# Methylenetetrahydrofolate reductase: working through a designed binder

The target is methylenetetrahydrofolate reductase from Thermotogota.

Target sequence: MRKSLEIGKCVVLEVLTPRGTNLGRFMEFTEEAWKTGIDAFTVTDMPMGRVRMAPWAASHLLVESGKDVLMHFTRNTRNMIRIQSDLLGCHALGVKNLLLLSGDNPSHGDYPETTSVNDIDILDLIRLTKLMNEGTDLAGNKIYGKTDFFVGGALNPFSDKDIKRAKQKIEAGVDFLVTQPLFNSEVAKKIKEELNTKILASIVFFENAKQMSYFSSVPGIEIPDEIVNSTEKGDDYLKEKSFESVLRFVEETKGVLDGFYIVAIVKDLEKIRKVVEIAKS

Starting binder sequence: DDDYDRMIDLLKELIRVIDDDELRDQAREIYRKMKRNKERGGDDDKAMAIFARQIKKLMESLDEYTDDKNNREIARLREQLERALYRYYADIFE

Predicted complex (target, then binder):
């Protein structure tokens, strides 16, 4: 992914890890999805507060099969000691591209009484990965060797507060930012003008009304009325309109943005291949 | 859907405990429409295509609201509403 991001042609595909120990569907899907021409899988870390296979395990399996990964790394699921231990483990397993995240509120998942950890904030997590690349831990102790992390952060592009926070992440040392799902090319152009870093725009298109309404429920995501109103004409019309909207967005922004991040809801490999073709053309 | 029905019940409880007229009316409008859809035997997923954004905006408004005698109860119901919303969508990535 690093070379493709450098030239502004990076396409990554988000995948959820298995909900259990059976790897069959995960390995089968990722094997076929790799043939679409994506540059990496982005491997999720306990989305929606539900237990799944650890992202470092799933990421290692993909790396061992010759694929590249961008592994999600959440700070609210790990204490300070575990954060540093898991980062060293990721490096040892060949997992060196990280998307650093706070994580979802775990109380919304299957364990509403679980503790969200706040030992460090996201800016200090970014700084820690850069310190470890220099051979130092967060306490200032020398580690034996050094890491080679390439790190991204989340970008919510819709307020001055969010833009200020993104600039703080850039100052802390992120190598790129990943937006929430975008539909408007002018918003994407404004983000790239405001922020001096590599930008991956998240993209999503829908198979049914329920998928669309999930994203309508997420703060900061603004779905165009054309797509929202298409639900009145049934799922086949929604599919067509949402996919056409994404292809237009990719075409209009591929010369400005550094690539695209395909959200995990998208699993149609023919459509993924079409997005990759346009993004890299 | 059990989570759709739970959201209706939580909105009903919010209407009962909110003192602010504008917030109460916002919750009441969503409640009435979701309840009407259920009474007509409508499709929950089609209804949520409209109401998911409205529920999000209500929760944002409740987060900014600080001047109610029932702030603890409102905060508790708001958290339960968000949890019900997340559970409604729990399997969309499957």
């Amino acid at each position: 992914m690093r070379k493709s991001l450098e030239i502004g042609k990076c396409v990554v595909l988000e995948v959820l890890t298995p909900r259990g120990t059976n790897l069959g569907r995960f390995m089968e899907f990722t094997e076929e999805a790799w043939k679409t021409g994506i540059d990496a899988f982005t491997v999720t870390d306990m989305p929606m507060g539900r237990v799944r296979m650890a992202p470092w395990a799933a990421s290692h399996l993909l790396v061992e099969s010759g694929k590249d990964v961008l592994m999600h790394f959440t700070r609210n699921t790990r204490n300070m000691i575990r954060i540093q231990s898991d980062l060293l483990g990721c490096h040892a397993l060949g997992v060196k591209n990280l998307l650093l995240l706070s994580g979802d509120n775990p109380s919304h998942g299957d364990y509403p009484e679980t503790t969200s950890v706040n030992d460090i904030d996201i800016l200090d997590l970014i700084r820690l990965t850069k310190l470890m690349n220099e051979g130092t831990d967060l306490a200032g102790n020398k580690i034996y060797g050094k890491t080679d992390f390439f790190v991204g952060g989340a970008l919510n592009p819709f307020s001055d507060k969010d833009i200020k926070r993104a600039k703080q992440k850039i100052e802390a040392g992120v190598d790129f930012l990943v937006t929430q799902p975008l539909f408007n090319s002018e918003v994407a152009k404004k983000i790239k003008e405001e922020l001096n870093t590599k930008i991956l725009a998240s993209i999503v298109f829908f198979e049914n009304a329920k998928q669309m309404s999930y994203f309508s429920s997420v703060p900061g995501i603004e779905i165009p009325d054309e797509i929202v109103n298409s639900t009145e004409k049934g799922d086949d019309y929604l599919k067509e309109k949402s996919f056409e909207s994404v292809l237009r967005f990719v075409e209009e922004t591929k010369g400005v943005l550094d690539g695209f991040y395909i959200v995990a809801i998208v699993k149609d490999l023919e459509k993924i291949r079409k997005v990759v073709e346009i993004a890299k053309s | 859907d059990d989570d759709y029905d739970r959201m209706i019940d939580l909105l009903k409880e919010l209407i009962r405990v909110i003192d602010d007229d504008e917030l109460r009316d916002q919750a009441r409008e969503i409640y009435r429409k979701m309840k009407r859809n259920k009474e007509r035997g409508g499709d929950d997923d089609k209804a949520m295509a409209i109401f998911a954004r409205q529920i999000k905006k209500l929760m944002e408004s409740l987060d900014e609201y600080t001047d109610d005698k029932n702030n603890r109860e409102i905060a508790r119901l708001r958290e339960q509403l968000e949890r019900a919303l997340y559970r409604y969508y729990a399997d969309i990535f499957e």

Every structure and every binding outcome below is computed; none has been measured in an experiment.

## 1. Positions 82 and 92

Does putting glutamine in place of Glu82 and aspartate in place of Ile92 compromise binding relative to the working design, here the starting sequence? Yes, the prediction is a large loss, and the working design stays as it is. Both residues sit on the binder's helix 4. Ile92 packs against the target's Lys210, Tyr214 and Ile265; aspartate keeps only Lys210, now through a salt bridge. Glu82 hydrogen-bonds to the target's His108, and glutamine keeps the packing but not the bond. A charge probably suits the surroundings of Tyr214 and Ile265 poorly, though the two mutations are not separated.

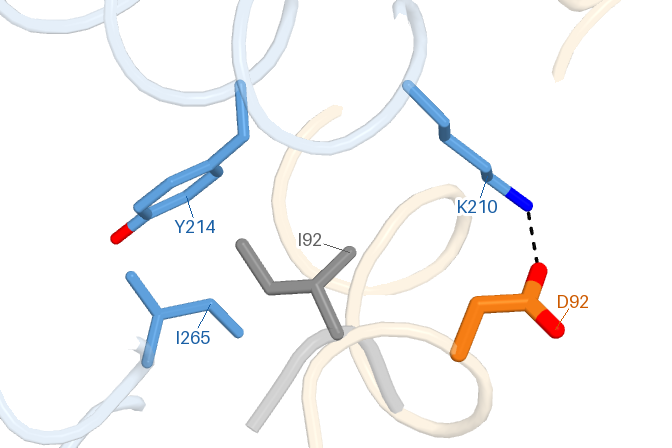
Aspartate in place of the binder's Ile92, with the old side chain gray, the new one orange, and the target's Lys210, Tyr214 and Ile265 blue. These views use one predicted model apiece and draw its polar contacts as dashes; the description keeps to bonds found in a majority of the models.

## 2. Positions 56 and 82

Would proline in place of Lys56 and alanine in place of Glu82 help or hurt the interaction with the target? Hurt, according to the prediction, so neither is kept. Lys56, on helix 3, packs on the target's Ser217, Val218 and Pro219 and hydrogen-bonds to the backbone of Ser216 and Val218. Proline keeps only the Ser217 packing. Alanine at 82 still touches His108 but loses the hydrogen bond, which the binder's Glu79 takes up instead. A likely reason is that neither new side chain can hydrogen-bond; which loss matters more is unknown.

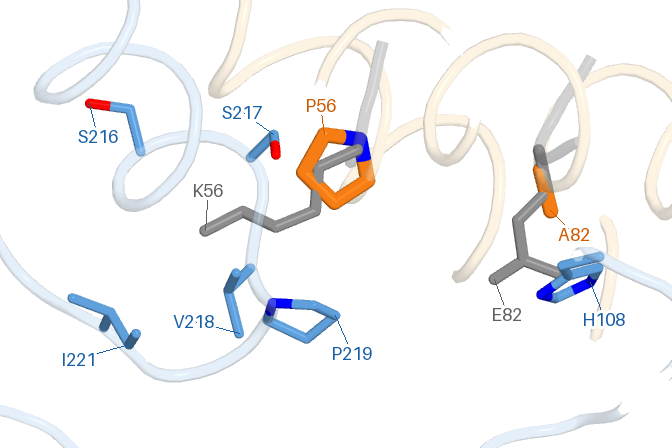
Proline in place of Lys56 and alanine in place of Glu82, shown with target residues including His108, Ser217, Val218 and Pro219.

## 3. Positions 2, 89 and 92

Can you tell me whether alanine in place of Asp2, phenylalanine in place of Tyr89 and valine in place of Ile92 improve or worsen binding to the target? The candidate is predicted to worsen it, and the working design stands. Asp2, on helix 1, has no settled contact with the target before or after. On helix 4, Tyr89 packs on the target's Lys210, Ser213 and Tyr214 and hydrogen-bonds to Ser213; phenylalanine keeps the packing but, lacking a hydroxyl, loses the bond. Valine at 92 keeps its neighbours and adds Gln211. The lost polar contact may contribute, but the binder's Asp91 also loses its salt bridge with Arg50.

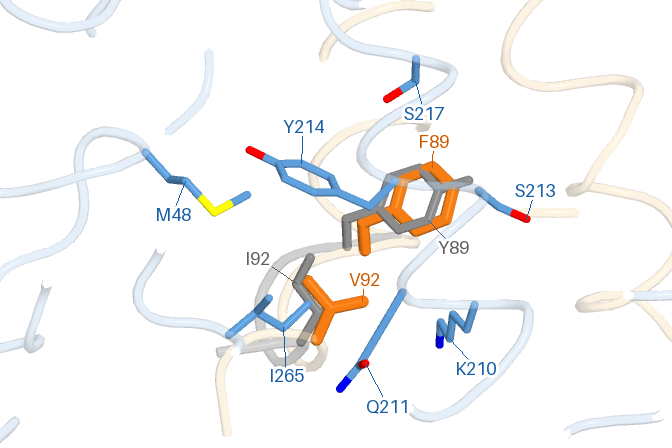
Phenylalanine in place of Tyr89 and valine in place of Ile92, near the target's Lys210, Ser213, Tyr214 and Ile265.

## 4. Positions 56 and 92

Does arginine in place of Lys56, together with valine in place of Ile92, cost us anything in binding to the target? Yes, some binding is predicted to be lost, and both mutations are dropped. Arginine keeps the positive charge and the packing on the target's Ser217, Val218 and Pro219, but its hydrogen bonding moves to the backbone of Ser217 alone. Valine on helix 4 touches Gln211 and Tyr214, no longer Lys210 or Ile265. Valine's smaller size may explain the thinner packing in this pose, but the pair leaves each mutation's share open.

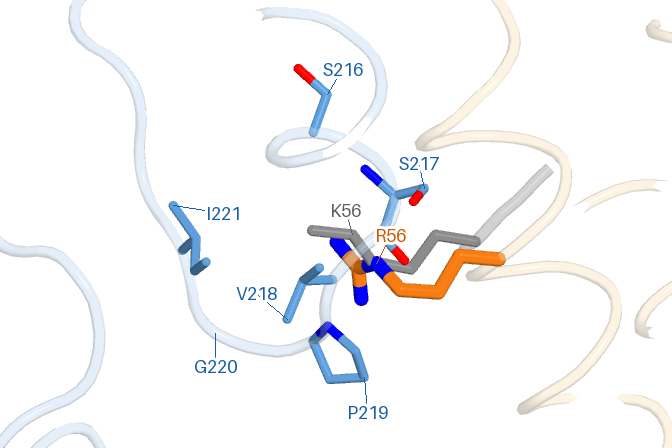
Arginine in place of Lys56, beside the target's Ser216, Ser217, Val218 and Pro219.

## 5. Positions 56, 60 and 88

Does isoleucine in place of Lys56, serine in place of Glu60 and isoleucine in place of Tyr88 compromise binding relative to the working design? Yes, and by a wide margin in the prediction; nothing carries forward. Isoleucine at 56 keeps the packing on the target's Ser217 and loses every other contact Lys56 makes. Glu60, also on helix 3, only grazes Pro219, and serine does not reach it. On helix 4, Tyr88 packs on Lys210; isoleucine loses that packing, while the backbone hydrogen bond to Lys210 survives. Isoleucine's inability to hydrogen-bond through its side chain is a plausible handicap at 56, but three mutations share the result.

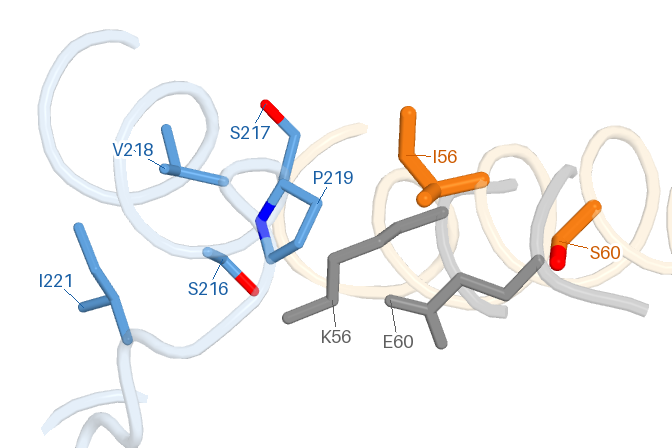
Isoleucine in place of Lys56 and serine in place of Glu60, near the target's Ser216, Ser217, Val218 and Pro219.

## 6. Positions 60 and 83

Would arginine in place of Glu60 and glycine in place of Arg83 help or hurt the interaction with the target? Hurt, and the predicted damage is large, so the working design is unchanged. Position 60 makes only slight contact with the target's Pro219 with either residue. Arg83, on helix 4, packs on Pro112; glycine leaves just a glancing touch on His108. Having no side chain, glycine has little to offer here, which may be part of the answer. Lys56 also loses its bond to the backbone of Ser216, and the candidate cannot apportion the blame.

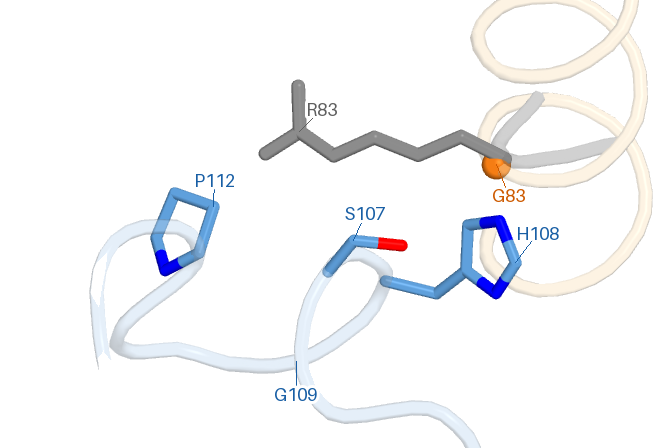
Glycine in place of Arg83, with the target's Ser107, His108, Gly109 and Pro112.

## 7. Positions 49, 56 and 89

Can you tell me whether valine in place of Ala49, arginine in place of Lys56 and histidine in place of Tyr89 improve or worsen binding to the target? Together they are predicted to improve it, and all three enter the working design. On helix 3, Ala49 packs only on the target's Thr231; valine packs on Ala209, Met212, Ser213 and Val228. Arginine keeps all of Lys56's contacts and adds a salt bridge with Glu222. Histidine on helix 4 gives up Lys210 but keeps the bond to Ser213 and adds one to the backbone of Tyr214. Valine's larger nonpolar surface may help, though no mutation can be credited alone; arginine also appears in a weaker candidate, without the salt bridge.

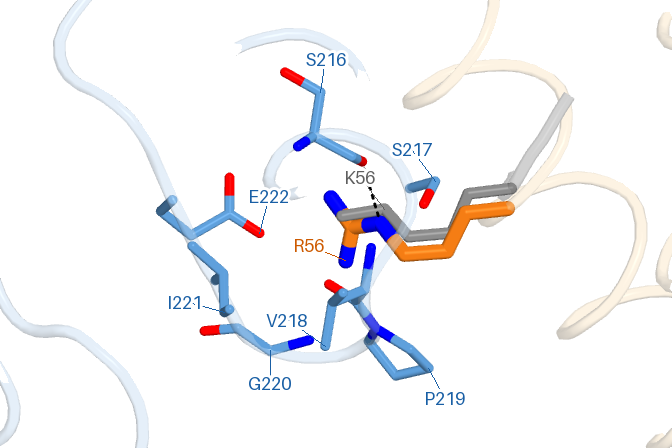
Arginine in place of Lys56, with the target's Ser217, Val218, Pro219 and Glu222 among the residues drawn.

## 8. Positions 46 and 88

Does leucine in place of Lys46, with phenylalanine in place of Tyr88, cost us anything in binding to the target? No cost is predicted; binding holds about level, and the working design stays as it is. On helix 3, Lys46 only grazes the target's Ala209 and Thr231, while leucine packs on Val228 and Glu232. On helix 4, phenylalanine keeps both the packing on Lys210 and the backbone hydrogen bond to it. An aromatic ring seems to be enough at 88. Val49 meanwhile loses its contact with Ala209 and its backbone bond to Ser216, so gains and losses may offset.

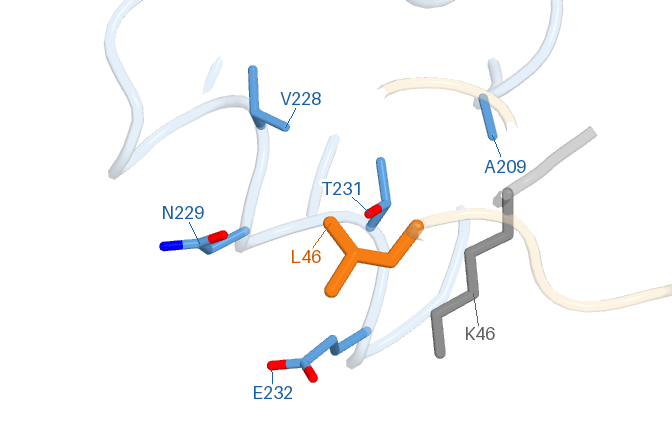
Leucine in place of Lys46, near the target's Ala209, Val228, Thr231 and Glu232.

## 9. Positions 60, 93 and 94

Does glutamine in place of Glu60, tyrosine in place of Phe93 and tryptophan in place of Glu94 compromise binding relative to the working design? No, it is predicted to match it, and nothing is carried forward. Glutamine grazes the target's Pro219 just as Glu60 does. In the binder's final loop, tyrosine packs on the same five residues as Phe93: Leu16, Met48, Tyr214, Ala264 and Ile265. Glu94 makes salt bridges with Arg19 and Arg52; tryptophan packs on Arg19 and Arg50 instead. Its broad aromatic surface may make up for the missing charge.

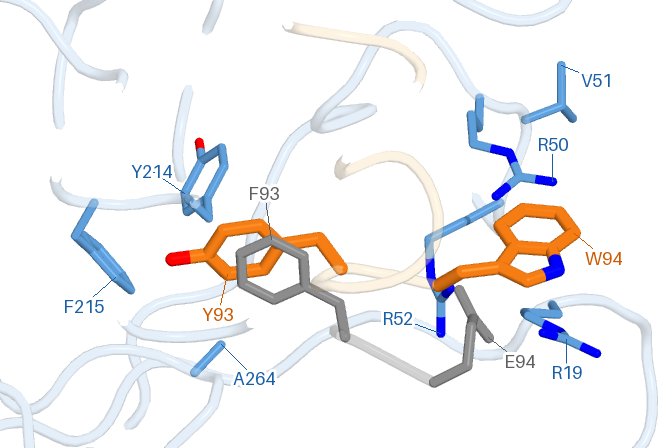
Tyrosine in place of Phe93 and tryptophan in place of Glu94, with target residues including Arg19, Arg50 and Tyr214.

## 10. Positions 57 and 92

Would aspartate in place of Lys57 and valine in place of Ile92 help or hurt the interaction with the target? Help, by the prediction, and both join the working design. Position 57, on helix 3, has no settled contact with the target either way. Valine packs on Lys210, Gln211 and Tyr214, exactly as Ile92 does in this background. The one gain is at Arg56, which now also hydrogen-bonds to the backbone of Ile221. The contacts do not really explain the improvement, and valine at 92 also appears in two weaker candidates.

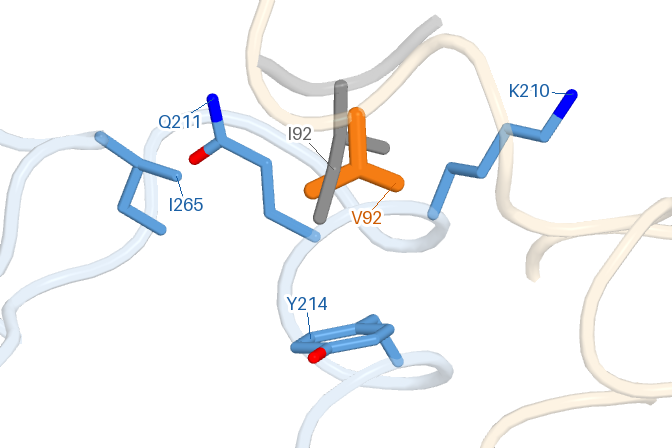
Valine in place of Ile92, with the target's Lys210, Gln211, Tyr214 and Ile265.

## 11. Positions 52 and 86

Can you tell me whether glycine in place of Ala52 and asparagine in place of Tyr86 improve or worsen binding to the target? They are predicted to worsen it, so the working design keeps its alanine and tyrosine. Ala52, on helix 3, packs on the target's Ser216 and Ser217; glycine merely brushes Ser217. Tyr86, on helix 4, packs on His108, and asparagine hardly reaches it. Both replacements offer less surface for packing, a reasonable explanation for the pair but not for either one alone.

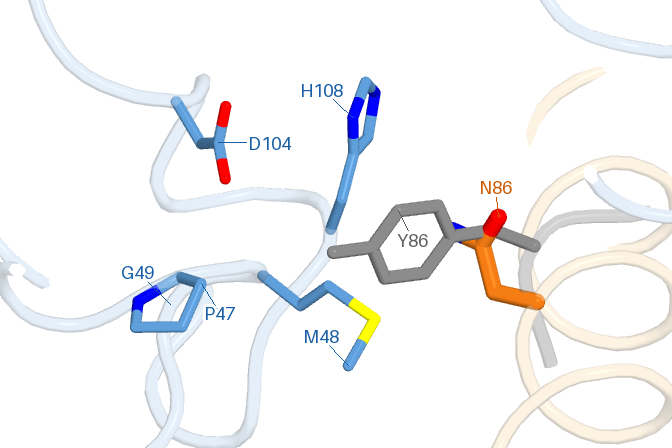
Asparagine in place of Tyr86, with target residues including Met48, Asp104 and His108.

## 12. Positions 49, 91 and 94

Does threonine in place of Val49, glutamate in place of Asp91 and aspartate in place of Glu94 cost us anything in binding to the target? Yes, binding is predicted to weaken, and the working design is unchanged. Threonine keeps most of Val49's contacts but exchanges the target's Val228 for Thr231. On helix 4, Asp91 pairs with Lys210, while glutamate pairs with Arg19 and Arg50. In the loop, aspartate keeps the salt bridge with Arg19 but loses Arg52. Threonine's polarity may suit the spot beside Val228 less well, but the contacts are mostly rearranged and do not settle the matter.

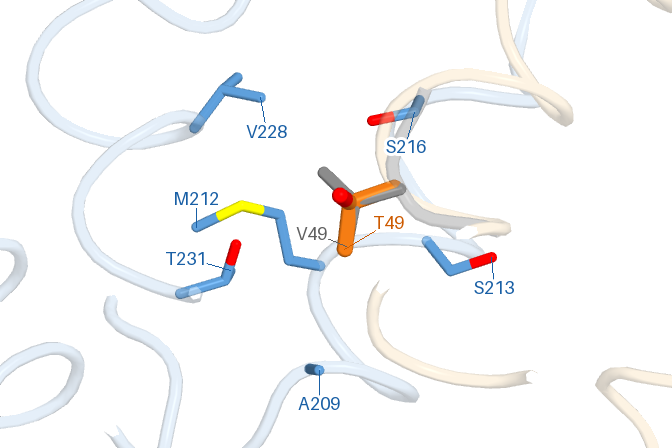
Threonine in place of Val49, near the target's Ala209, Met212, Val228 and Thr231.

## 13. Positions 75 and 82

Does glycine in place of Ala75, with histidine in place of Glu82, compromise binding relative to the working design? No, the two are predicted to be about equal, and the working design stays. Both positions are on helix 4. Position 75 has no settled target contact before or after. Histidine, like Glu82, packs on the target's His108 and hydrogen-bonds to it. That shared ability to form a polar contact probably accounts for the even result, despite the loss of Asp91's salt bridge with Lys210.

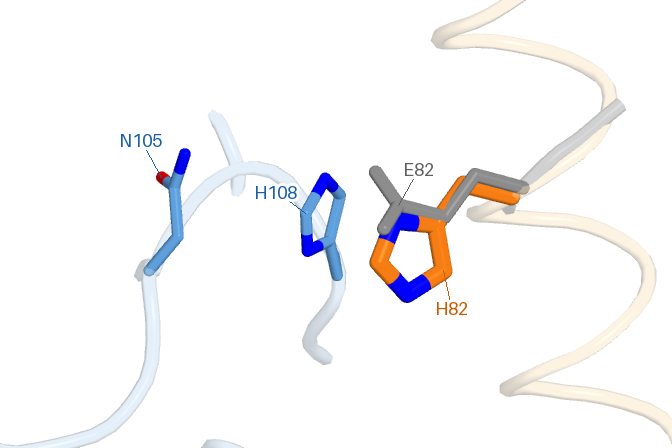
Histidine in place of Glu82, with the target's Asn105 and His108.

## 14. Positions 56 and 93

Would lysine in place of Arg56 and leucine in place of Phe93 help or hurt the interaction with the target? Hurt, the prediction says, and neither is adopted. Lysine still packs on the target's Ser217, Val218 and Pro219, but the bonds to the backbone of Val218 and Ile221 and the salt bridge with Glu222 all go. In the loop, leucine packs only on Met48, losing Phe93's other packing partners and its backbone bond to Lys267. The lost polar contacts at 56 may matter, but this candidate alone cannot separate them from the change at 93.

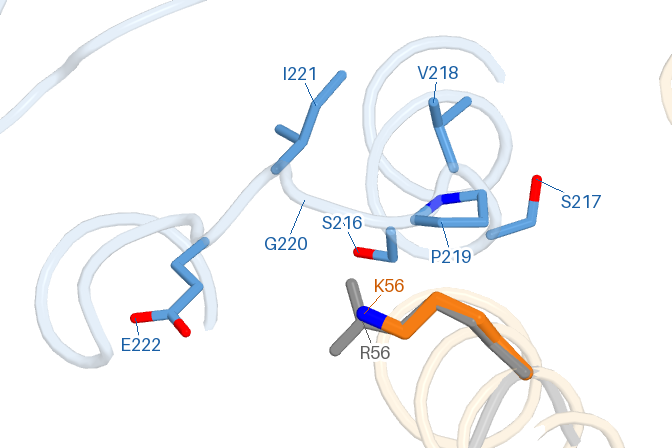
Lysine in place of Arg56, with the target's Val218, Pro219, Ile221 and Glu222 among the residues drawn.

## 15. Positions 79, 82 and 93

Can you tell me whether aspartate in place of Glu79, histidine in place of Glu82 and leucine in place of Phe93 improve or worsen binding to the target? Neither; the prediction looks neutral, and the working design stands. Aspartate on helix 4 just grazes the target's His108, where Glu79 has no settled contact. Histidine keeps the packing and hydrogen bond to His108. Leucine keeps Leu16, Met48 and the backbone bond to Lys267, but loses Tyr214, Ala264 and Ile265. Being nonpolar, leucine may preserve enough of the packing here.

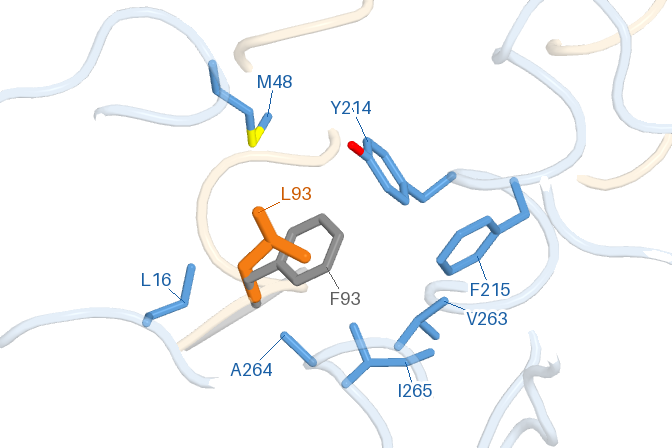
Leucine in place of Phe93, with target residues including Leu16, Met48, Tyr214 and Ile265.

## 16. Positions 79 and 82

Does aspartate in place of Glu79, with histidine in place of Glu82 and Phe93 left alone, cost us anything in binding to the target? No cost is predicted; binding holds, and the working design remains. The contacts at 79 and 82 match those of the previous candidate: a light touch and a retained hydrogen bond, both to His108. The comparison isolates leucine at 93, which makes no clear difference in this background. That shifts some suspicion for candidate 14 onto lysine at 56, tentatively, because leucine keeps fewer contacts there.

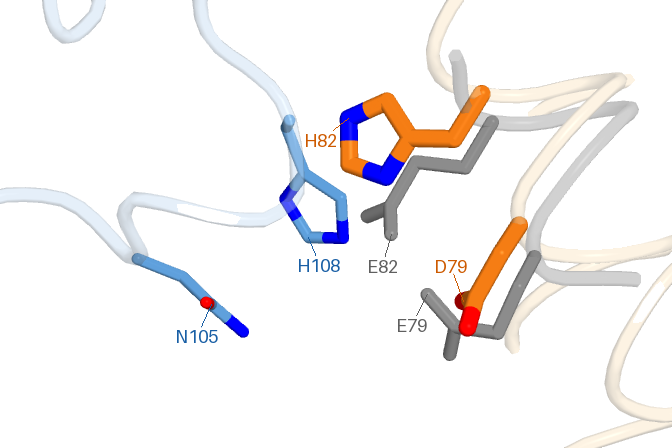
Histidine in place of Glu82 and aspartate in place of Glu79, with the target's Asn105 and His108.

## 17. Positions 88 and 94

Does phenylalanine in place of Tyr88, with glutamine in place of Glu94, compromise binding relative to the working design? No, it is predicted to match it, and the working design is kept. Phenylalanine again holds both the packing on the target's Lys210 and the backbone bond to it. Glutamine, having no charge, loses the salt bridges with Arg19 and Arg52 and only brushes Arg19, Arg50 and Lys267. Those salt bridges may therefore add little to the predicted binding.

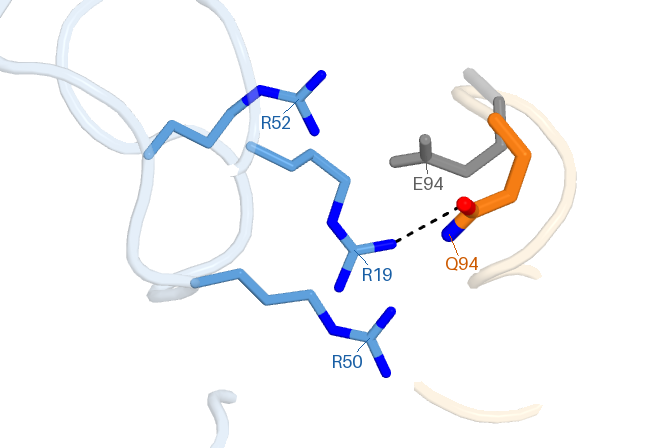
Glutamine in place of Glu94, with the target's Arg19, Arg50 and Arg52.

## The overall best

The best design is the one set by candidate 10, predicted to bind better than the start. It carries Val49, Arg56, Asp57, His89 and Val92.

Final binder sequence: DDDYDRMIDLLKELIRVIDDDELRDQAREIYRKMKRNKERGGDDDKAMVIFARQIRDLMESLDEYTDDKNNREIARLREQLERALYRYHADVFE

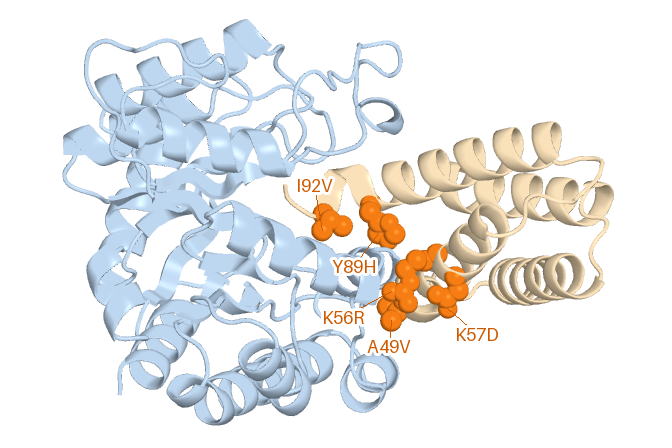
The whole final complex, with the target pale blue, the binder pale orange, and the side chains that differ from the start as orange spheres.

## What this target wants from a binder

The predictions favor a long, positively charged side chain at 56, facing the target's Ser216 to Glu222. Proline and isoleucine appear there only in weaker candidates. Arginine is in the best design, though it also appears in one weaker candidate.

Near the target's Ala209, Met212 and Val228, they favor a compact nonpolar residue at 49, with valine the best supported. At 92 they favor a nonpolar residue over aspartate, but do not settle valine against isoleucine. At 89, a side chain that can hydrogen-bond to Ser213 looks preferable to phenylalanine.

Around His108, position 82 seems to want a hydrogen-bonding partner, and glutamate and histidine serve about equally. Tyrosine at 86 and arginine at 83 look worth keeping, as does alanine at 52, though each was tested only alongside another mutation. At 88 an aromatic ring appears sufficient, with or without its hydroxyl.

The end loop is more forgiving: tyrosine or leucine can stand in at 93, and tryptophan or glutamine at 94, without a clear predicted cost in at least one background. What the predictions advise against is a charge at 92, the loss of polar reach at 56, and side chains trimmed away where they pack. Most of these lessons come from mutations made together, so they are leads rather than rules.